Substitutions in a minibinder against a Pseudogymnoascus DUF4267 protein

The target was a DUF4267 domain-containing protein from Pseudogymnoascus, possibly a single domain of it: MFSLRHLPPLVVATGMGLGGTMPFFSPSRAMTTFGLPPSLADNPAAQVLMTIMAGRNIALGAAIWLLYLQGKLSSVDTVLGCVGIVGLLDGWVCWREGVIGTAWFRAANGLFFGGWGVLGMTAGRGR

The starting design was an 88-residue minibinder: SSYPYWLLFVFIVLQIILKIIIIALKKEGDDGDDDDDVDIVIRFIKLFNKVVTKISYKKYKKRKKDDGGDDEDDEILKIILIIQKLLF

Modelled complex:
């Protein structure tokens, strides 16, 4: 049964799944949108890395949706906690490249969604 | 040059995180009554990641063939493939 506490994992899963498709169509543009400098965005090896990392995000998004539909909410929380770590890493990457606003946004999202999963909010730890 | 060695480090960390997720899901499936349902998700993650890696490498090889390439780029991509095989 759907509940409002189930929504944050589904929002993250949808965002990762849809956002992950961008590098397959325009790797250079996806990299500059992420916050990477044009010199790196035009590098063919870096484009491959970005595309593979985007594929990982699609897989995680799909996995969250599949686990939710199976009713395995504790597994959704486990995946979401790990995704929070990915968000913090994304923030660190943006900060390193000098895109401070985006870095703060990604780190804040990582803390919020990671904390949601660690606390087991989707599964409902207590009543 | 300050090529993407730090980006390669980020990729490695992301691969390790993905492996940890697969291991955690496998333990949760083993403790529950529904091992088959979780196993399907784990198999999907592994298969999808292998397909994406192959497609991405094939696209790079085509682009390198058309535009010419750098040997340093080839070495970085070989490391990516080795890491993929070690984790999956």
């Amino acid at each position: 049964m759907f509940s409002l506490r189930h929504l944050p994992p589904l929002v993250v899963a949808t965002g990762m799944g849809l956002g992950g498709t961008m590098p397959f169509f325009s790797p250079s543009r996806a990299m500059t949108t992420f916050g990477l400098p044009p010199s790196l965005a035009d590098n063919p090896a870096a484009q491959v890395l970005m595309t593979i990392m985007a594929g990982r995000n699609i897989a995680l998004g799909a996995a969250i949706w599949l686990l939710y539909l199976q009713g395995k909410l504790s597994s959704v929380d486990t995946v979401l906690g790990c995704v929070g770590i990915v968000g913090l890493l994304d923030g660190w990457v943006c900060w390193r490249e000098g895109v401070i606003g985006t870095a703060w946004f990604r780190a804040a999202n990582g803390l919020f969604f990671g904390g949601w999963g660690v606390l087991g909010m989707t599964a409902g730890r207590g009543r | 040059s300050s090529y993407p060695y730090w980006l390669l480090f980020v990729f490695i960390v992301l691969q390790i995180i993905l492996k940890i997720i697969i291991i955690a899901l496998k333990k949760e499936g083993d403790d529950g009554d529904d091992d088959d349902d979780v196993d399907i998700v784990i198999r999907f993650i592994k298969l999808f990641n292998k397909v994406v890696t192959k497609i991405s490498y094939k696209k790079y090889k085509k682009r390198k063939k058309d535009d010419g390439g750098d040997d340093e780029d080839d070495e970085i991509l070989k490391i990516i493939l080795i890491i993929q095989k070690l984790l999956f």

The site was mostly helical and hydrophobic, lined by target residues such as Leu49, Ile52, Met53, Leu60 and Val86, with charges at Arg56, Lys72, Asp90 and Glu97. The binder met it with three helices. All structures and binding changes described here were computed, and none was measured. Each variant was built on the current lead, the best design up to that point, and compared with it.

The first variant changed serine 56 to lysine in the binder's second helix and was predicted to weaken binding. The serine had rested against target Ile52, and with lysine the complex could not be modelled reliably. A charged side chain was probably a poor match for this largely nonpolar patch. The starting design remained the lead.

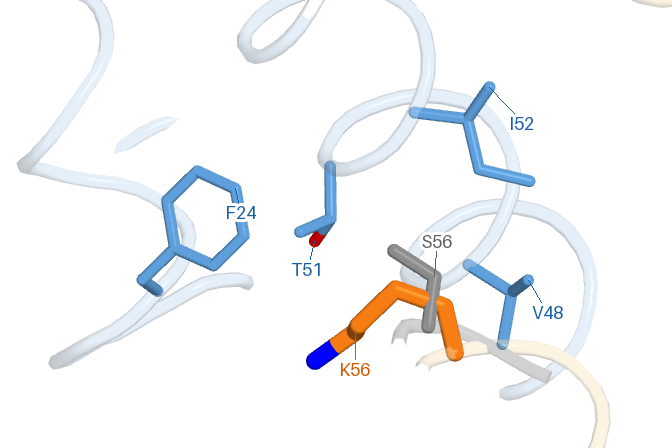
Serine 56 to lysine near target Phe24, Val48, Thr51 and Ile52, with the old side chain in gray, the new one in orange and target residues in blue. Only one of the repeated predictions is pictured each time, with dashes for its possible hydrogen bonds; a bond that most other predictions lack is treated as absent in the text.

Next came glutamate 28 to threonine, phenylalanine 48 to glutamine and aspartate 73 to tyrosine, one in each helix. Predicted affinity decreased. Binder Glu28 had hydrogen-bonded to target Ser75 and Thr78, Phe48 had covered target Gly55, Ile58 and Ala59, and Asp73 had touched target Ala45. No dependable pose emerged, and the loss could not be assigned to any single substitution.

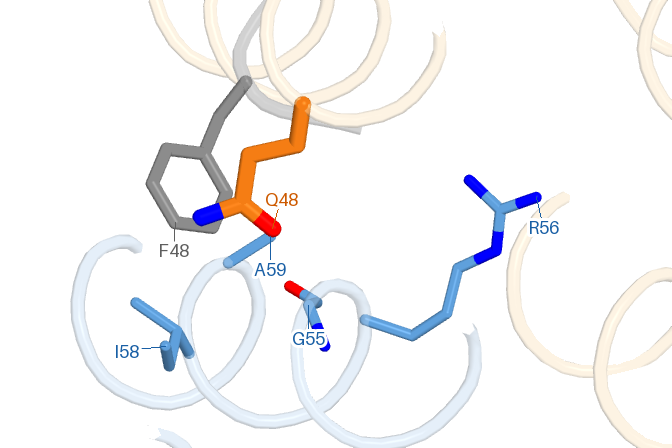
Phenylalanine 48 to glutamine, with target Gly55, Arg56, Ile58 and Ala59.

Changing only phenylalanine 48 to arginine was strongly disfavored by the calculation, again leaving the binding mode uncertain. Small residues such as target Gly55 and Ala59 leave a flat, nonpolar surface on which an aromatic ring can lie. Both replacements tried here were polar, which suggested that this surface needed hydrophobic cover.

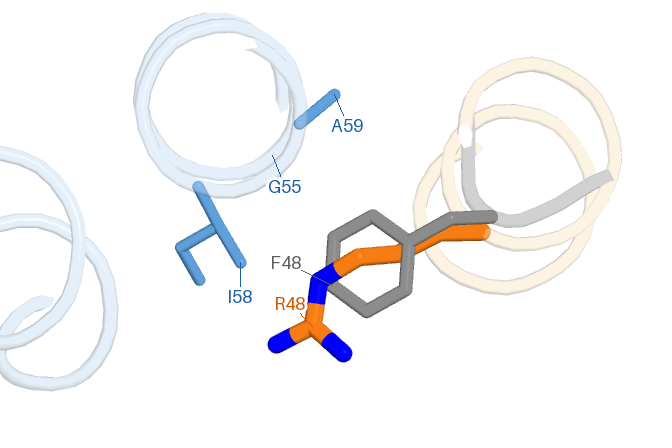
Phenylalanine 48 to arginine, with target Gly55, Ile58 and Ala59.

In the first helix, valine 10 to lysine was predicted to strengthen binding. Valine had packed against target Leu89 and Val93. Lysine kept those contacts, reached target Met53 and formed a salt bridge with target Asp90. Its hydrocarbon stem could apparently do the valine's job while its charged tip found a partner. This variant became the lead.

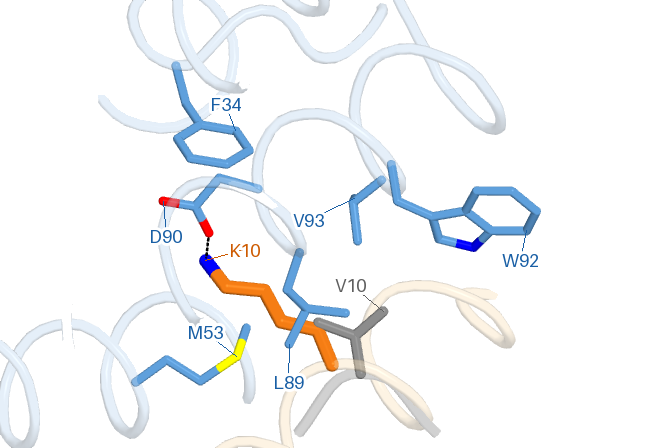
Valine 10 to lysine, with target Met53, Leu89, Asp90 and Val93.

At the binder's C-terminus, phenylalanine 88 to glutamine increased predicted affinity and was carried forward. Neither side chain made lasting contact with the target. Binder Glu28 gained packing against target Thr78, but that distant shift did not readily explain the result.

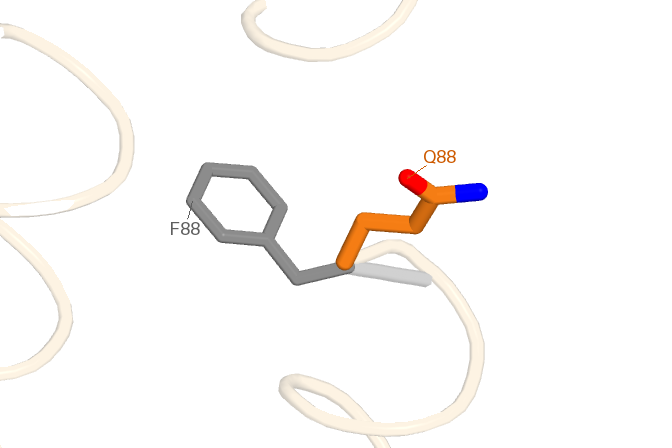
Phenylalanine 88 to glutamine, with no target residue near enough to be drawn.

The combination of glutamine 15 to leucine in the first helix with valine 38 to isoleucine and asparagine 49 to aspartate in the second was predicted to be deleterious. Binder Ile38 touched target Lys72 as the valine had. The larger change was around target Arg56, which gained a salt bridge from Asp49 but lost hydrogen bonds with binder positions 15, 49 and 53. The new charge pair may not have repaid the loss of that network, and the lead was unchanged.

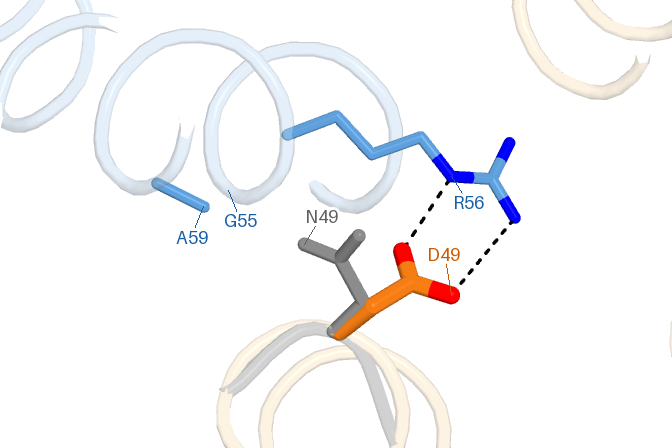
Asparagine 49 to aspartate, with target Gly55, Arg56 and Ala59.

The calculation favored leucine 77 to isoleucine, in the third helix, and it joined the lead. Both isomers packed against target Val48, while binder Glu28 lost its packing on target Thr78. A subtle difference in fit was possible, but the contacts offered no clear reason for the gain.

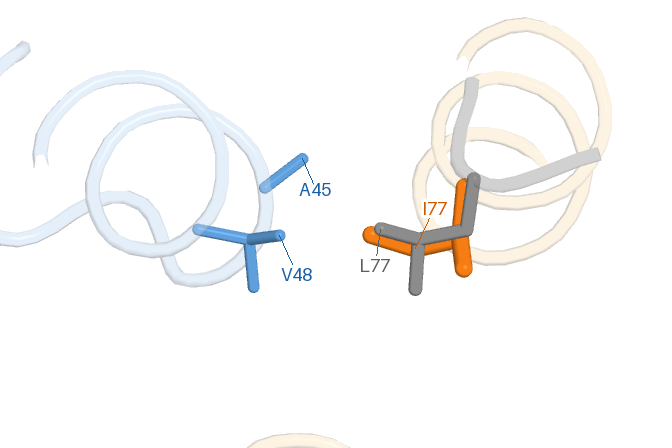
Leucine 77 to isoleucine, with target Ala45 and Val48.

Predicted affinity fell when leucine 8 was changed to phenylalanine in the first helix. The ring touched target Leu49, just as leucine had, and neighboring binder Leu7 shifted from target Leu40 to Leu49. The extra bulk found no new partner and may have disturbed the local packing, so it was not kept.

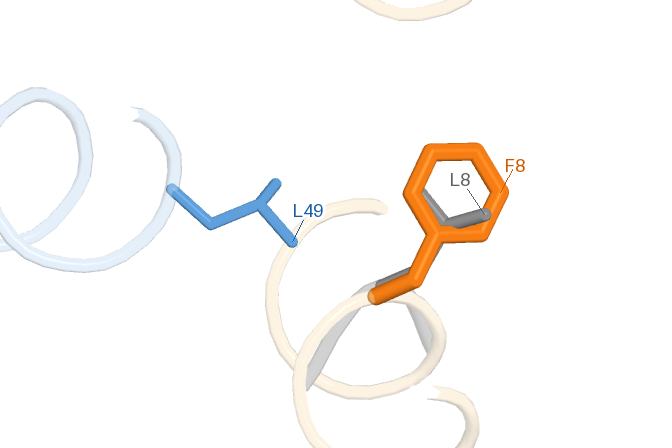
Leucine 8 to phenylalanine, with target Leu49.

A variant carrying serine 1 to lysine, lysine 10 to isoleucine and isoleucine 76 to valine was predicted to weaken binding greatly. The binder's N-terminal residue lost a marginal contact with target Glu97, and Val76, in the third helix, still touched target Ala45. Ile10 packed against target Leu89 and Val93 but gave up Met53 and the salt bridge to Asp90. That loss was a likely contributor, although it was not isolated here.

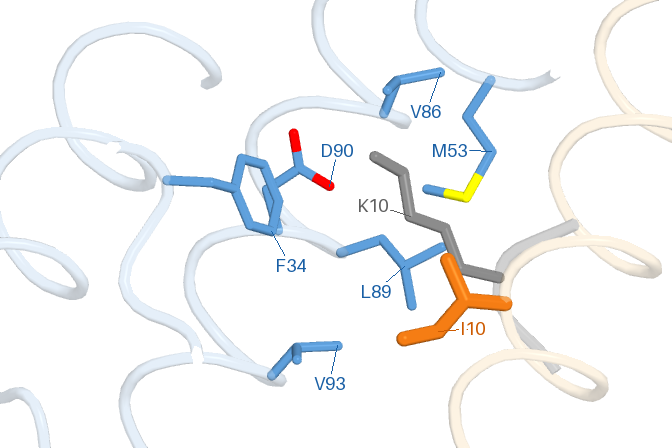
Lysine 10 to isoleucine, with target Met53, Leu89, Asp90 and Val93.

On its own, lysine 10 to methionine lowered predicted affinity. Methionine, similarly long and flexible, packed against target Met53, Leu89 and Val93 but could not form a salt bridge with Asp90. Together with the valine and isoleucine results, this implied that the positive charge mattered beyond hydrophobic packing. Lys10 stayed in the lead.

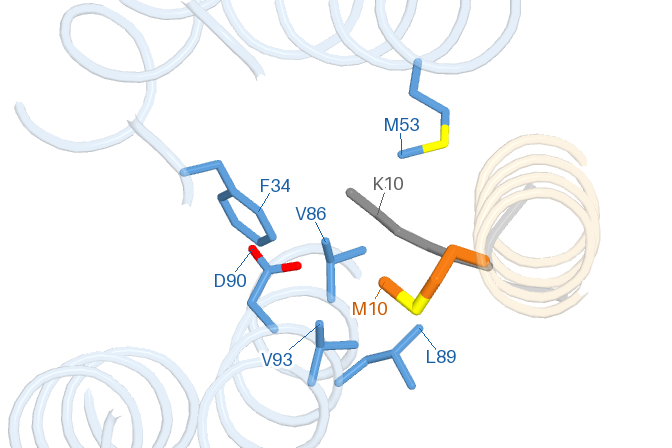
Lysine 10 to methionine, with target Met53, Leu89, Asp90 and Val93.

Near the start of the first helix, tryptophan 6 to threonine together with leucine 8 to isoleucine was predicted to be beneficial. The tryptophan had lain against target Trp92, Arg96 and Glu97. The smaller threonine touched Trp92 and Val93 and hydrogen-bonded to Glu97, while binder Phe9 also came to rest on Trp92. Ile8 only grazed target Leu49, which binder Leu7 now contacted. The new hydrogen bond may have helped, but the substitutions were not separated, and both entered the lead.

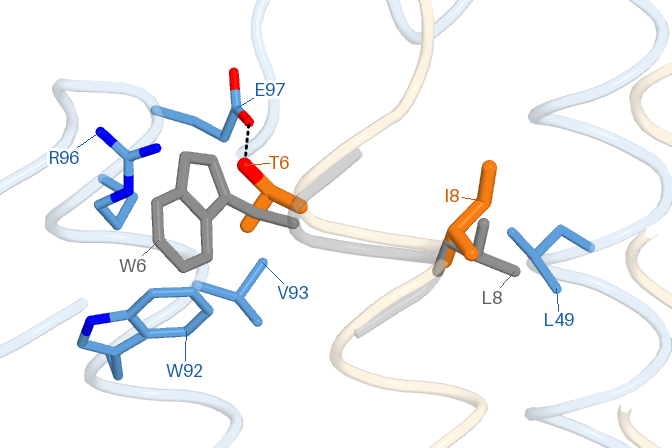
Tryptophan 6 to threonine and leucine 8 to isoleucine, with target Leu49, Trp92, Val93, Arg96 and Glu97.

Serine 1 to histidine, asparagine 49 to tryptophan and serine 56 to isoleucine together produced a large drop in predicted affinity. No reliable complex was obtained. In the lead, binder Ser1 had only brushed target Ser39 and Asn43, Ser56 had touched target Ile52, and Asn49 had packed against target Arg56 with a backbone hydrogen bond. A bulky tryptophan might have crowded that arginine, though the other substitutions could also have been responsible.

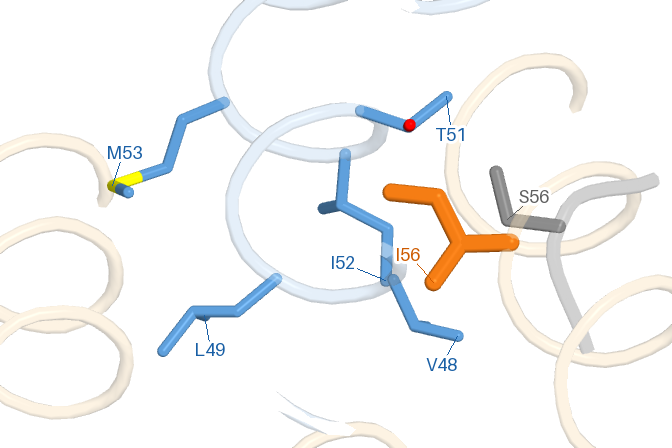
Serine 56 to isoleucine, laid onto the lead's pose, with target Val48, Leu49, Thr51, Ile52 and Met53.

Isoleucine 17 to leucine, aspartate 37 to glutamate and isoleucine 76 to leucine, one per helix, were predicted to be strongly deleterious as a set. Binder Glu37 kept the backbone hydrogen bond to target Gln70 and added a salt bridge with Lys72, and Leu76 still touched target Ala45. However, Leu17 retained only target Ile85, losing Cys82 and Val86, and binder Leu14 also lost Val86. Looser packing along the first helix may have outweighed the added salt bridge, chemically conservative as these substitutions were.

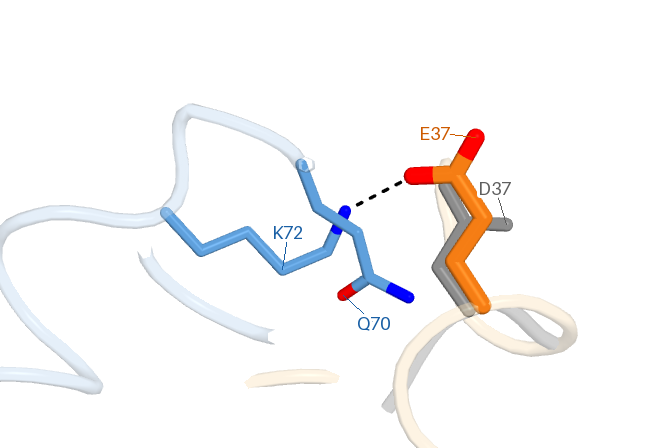
Aspartate 37 to glutamate, with target Gln70 and Lys72.

With phenylalanine 11 to tyrosine, in the first helix, predicted affinity decreased sharply. The phenylalanine had nestled among target Leu49, Ile52 and Met53, whereas the variant could not be placed with confidence. Tyrosine adds only a hydroxyl group, but burying one among nonpolar side chains costs both space and hydration, a plausible cause here.

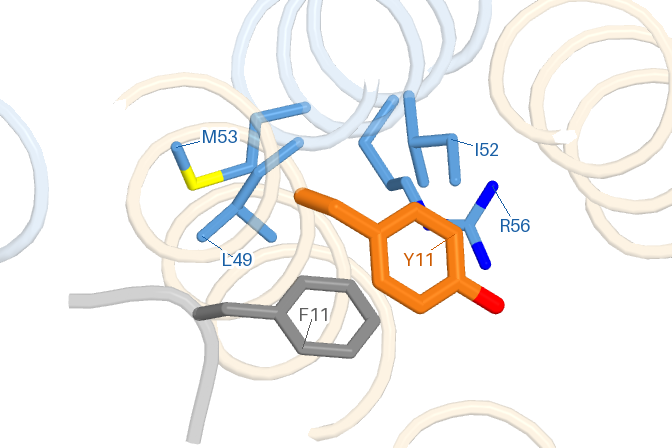
Phenylalanine 11 to tyrosine, laid onto the lead's pose, with target Leu49, Ile52, Met53 and Arg56.

Pairing phenylalanine 11 to tyrosine with glycine 32 to aspartate was also predicted to weaken binding severely, and the pose was again uncertain. Binder Gly32 lay in a loop with no persistent target contact. The tyrosine alone had been enough for a large loss, so little could be learned about the aspartate. Neither was adopted.

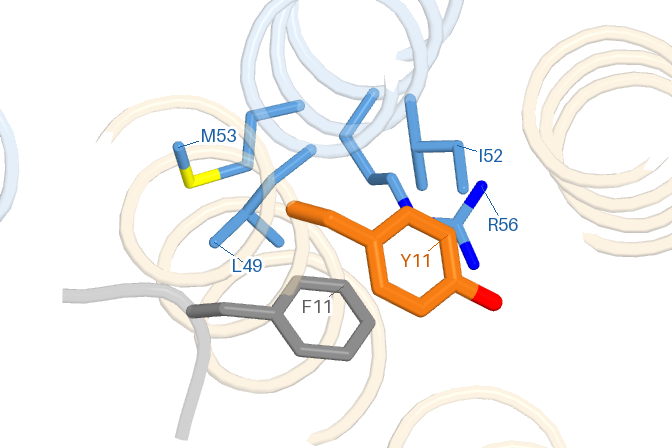
Phenylalanine 11 to tyrosine from the paired variant, laid onto the lead's pose, with target Leu49, Ile52, Met53 and Arg56.

Another variant combined leucine 14 to histidine, serine 56 to leucine and glutamine 84 to aspartate, and the calculation favored it. In the first helix, His14 preserved the leucine's packing on target Met53, Arg56 and Val86 and added a hydrogen bond to Asn57. In the second, Leu56 extended from target Ile52 to Phe24 and Thr51. In the third, Asp84 replaced a hydrogen bond to target Arg56 with a salt bridge. Each change suited its surroundings, but none could be credited alone, and all were carried forward.

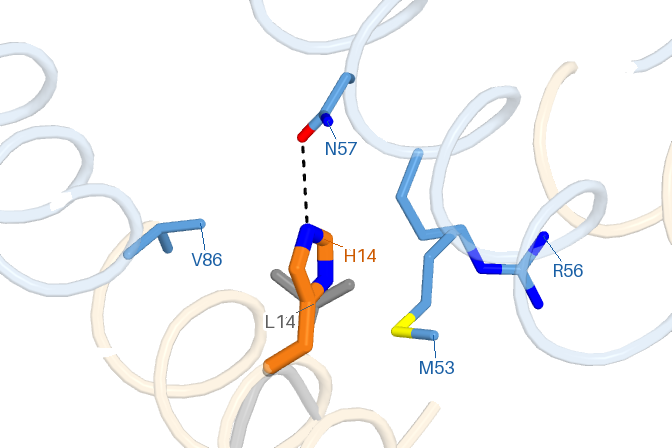
Leucine 14 to histidine, with target Met53, Arg56, Asn57 and Val86.

Isoleucine 40 to methionine, in the second helix, was predicted to be essentially neutral. Isoleucine had made no consistent contact with the target, and methionine merely grazed target Gln70, as might be expected at the edge of an interface. The lead kept its isoleucine.

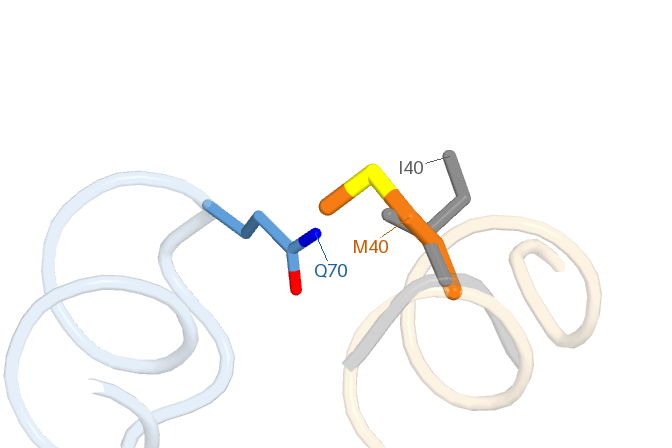
Isoleucine 40 to methionine, with target Gln70.

The best design overall carried Thr6, Ile8, Lys10, His14, Leu56, Ile77, Asp84 and Gln88. It had a confidently modelled interface and was predicted to bind far more strongly than the starting design.

Its sequence was: SSYPYTLIFKFIVHQIILKIIIIALKKEGDDGDDDDDVDIVIRFIKLFNKVVTKILYKKYKKRKKDDGGDDEDDEIIKIILIIDKLLQ

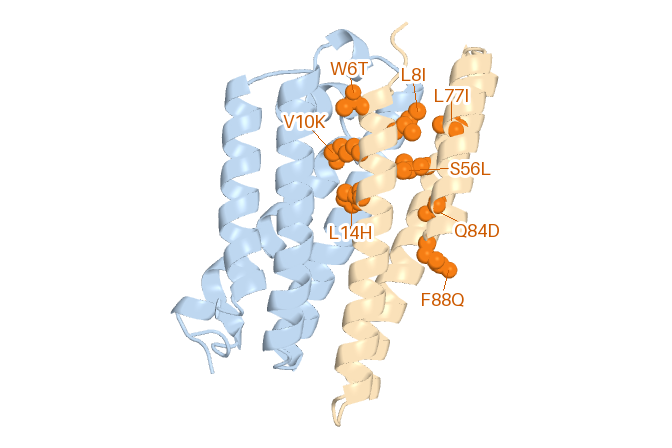
The final complex, with the target in pale blue, the binder in pale orange and side chains that differ from the start as orange spheres.

For this target, the predictions favored hydrophobic packing with well-placed polar partners. The clearest preferences were binder Phe11 against target Leu49, Ile52 and Met53, binder Phe48 over target Gly55, Ile58 and Ala59, and a long, positively charged side chain at position 10 to reach target Asp90. Evidence from combined substitutions also supported keeping binder Ile17 against target Cys82, Ile85 and Val86, placing leucine at 56, and offering hydrogen bonds from Thr6 and His14 to target Glu97 and Asn57. Target Arg56 was best served by binder Gln15, Asn49 and Thr53 together with an acidic residue at 84. Isoleucine at 77 and glutamine at 88 were favored for unclear reasons.

The calculations argued against a hydroxyl on the ring at binder position 11, a positive charge at 48 or 56, an aromatic ring at 8 and a purely hydrophobic residue at 10. Added salt bridges did not rescue variants that also lost hydrogen bonds or packing, so the predictions favored new charge pairs that left the surrounding contacts largely intact.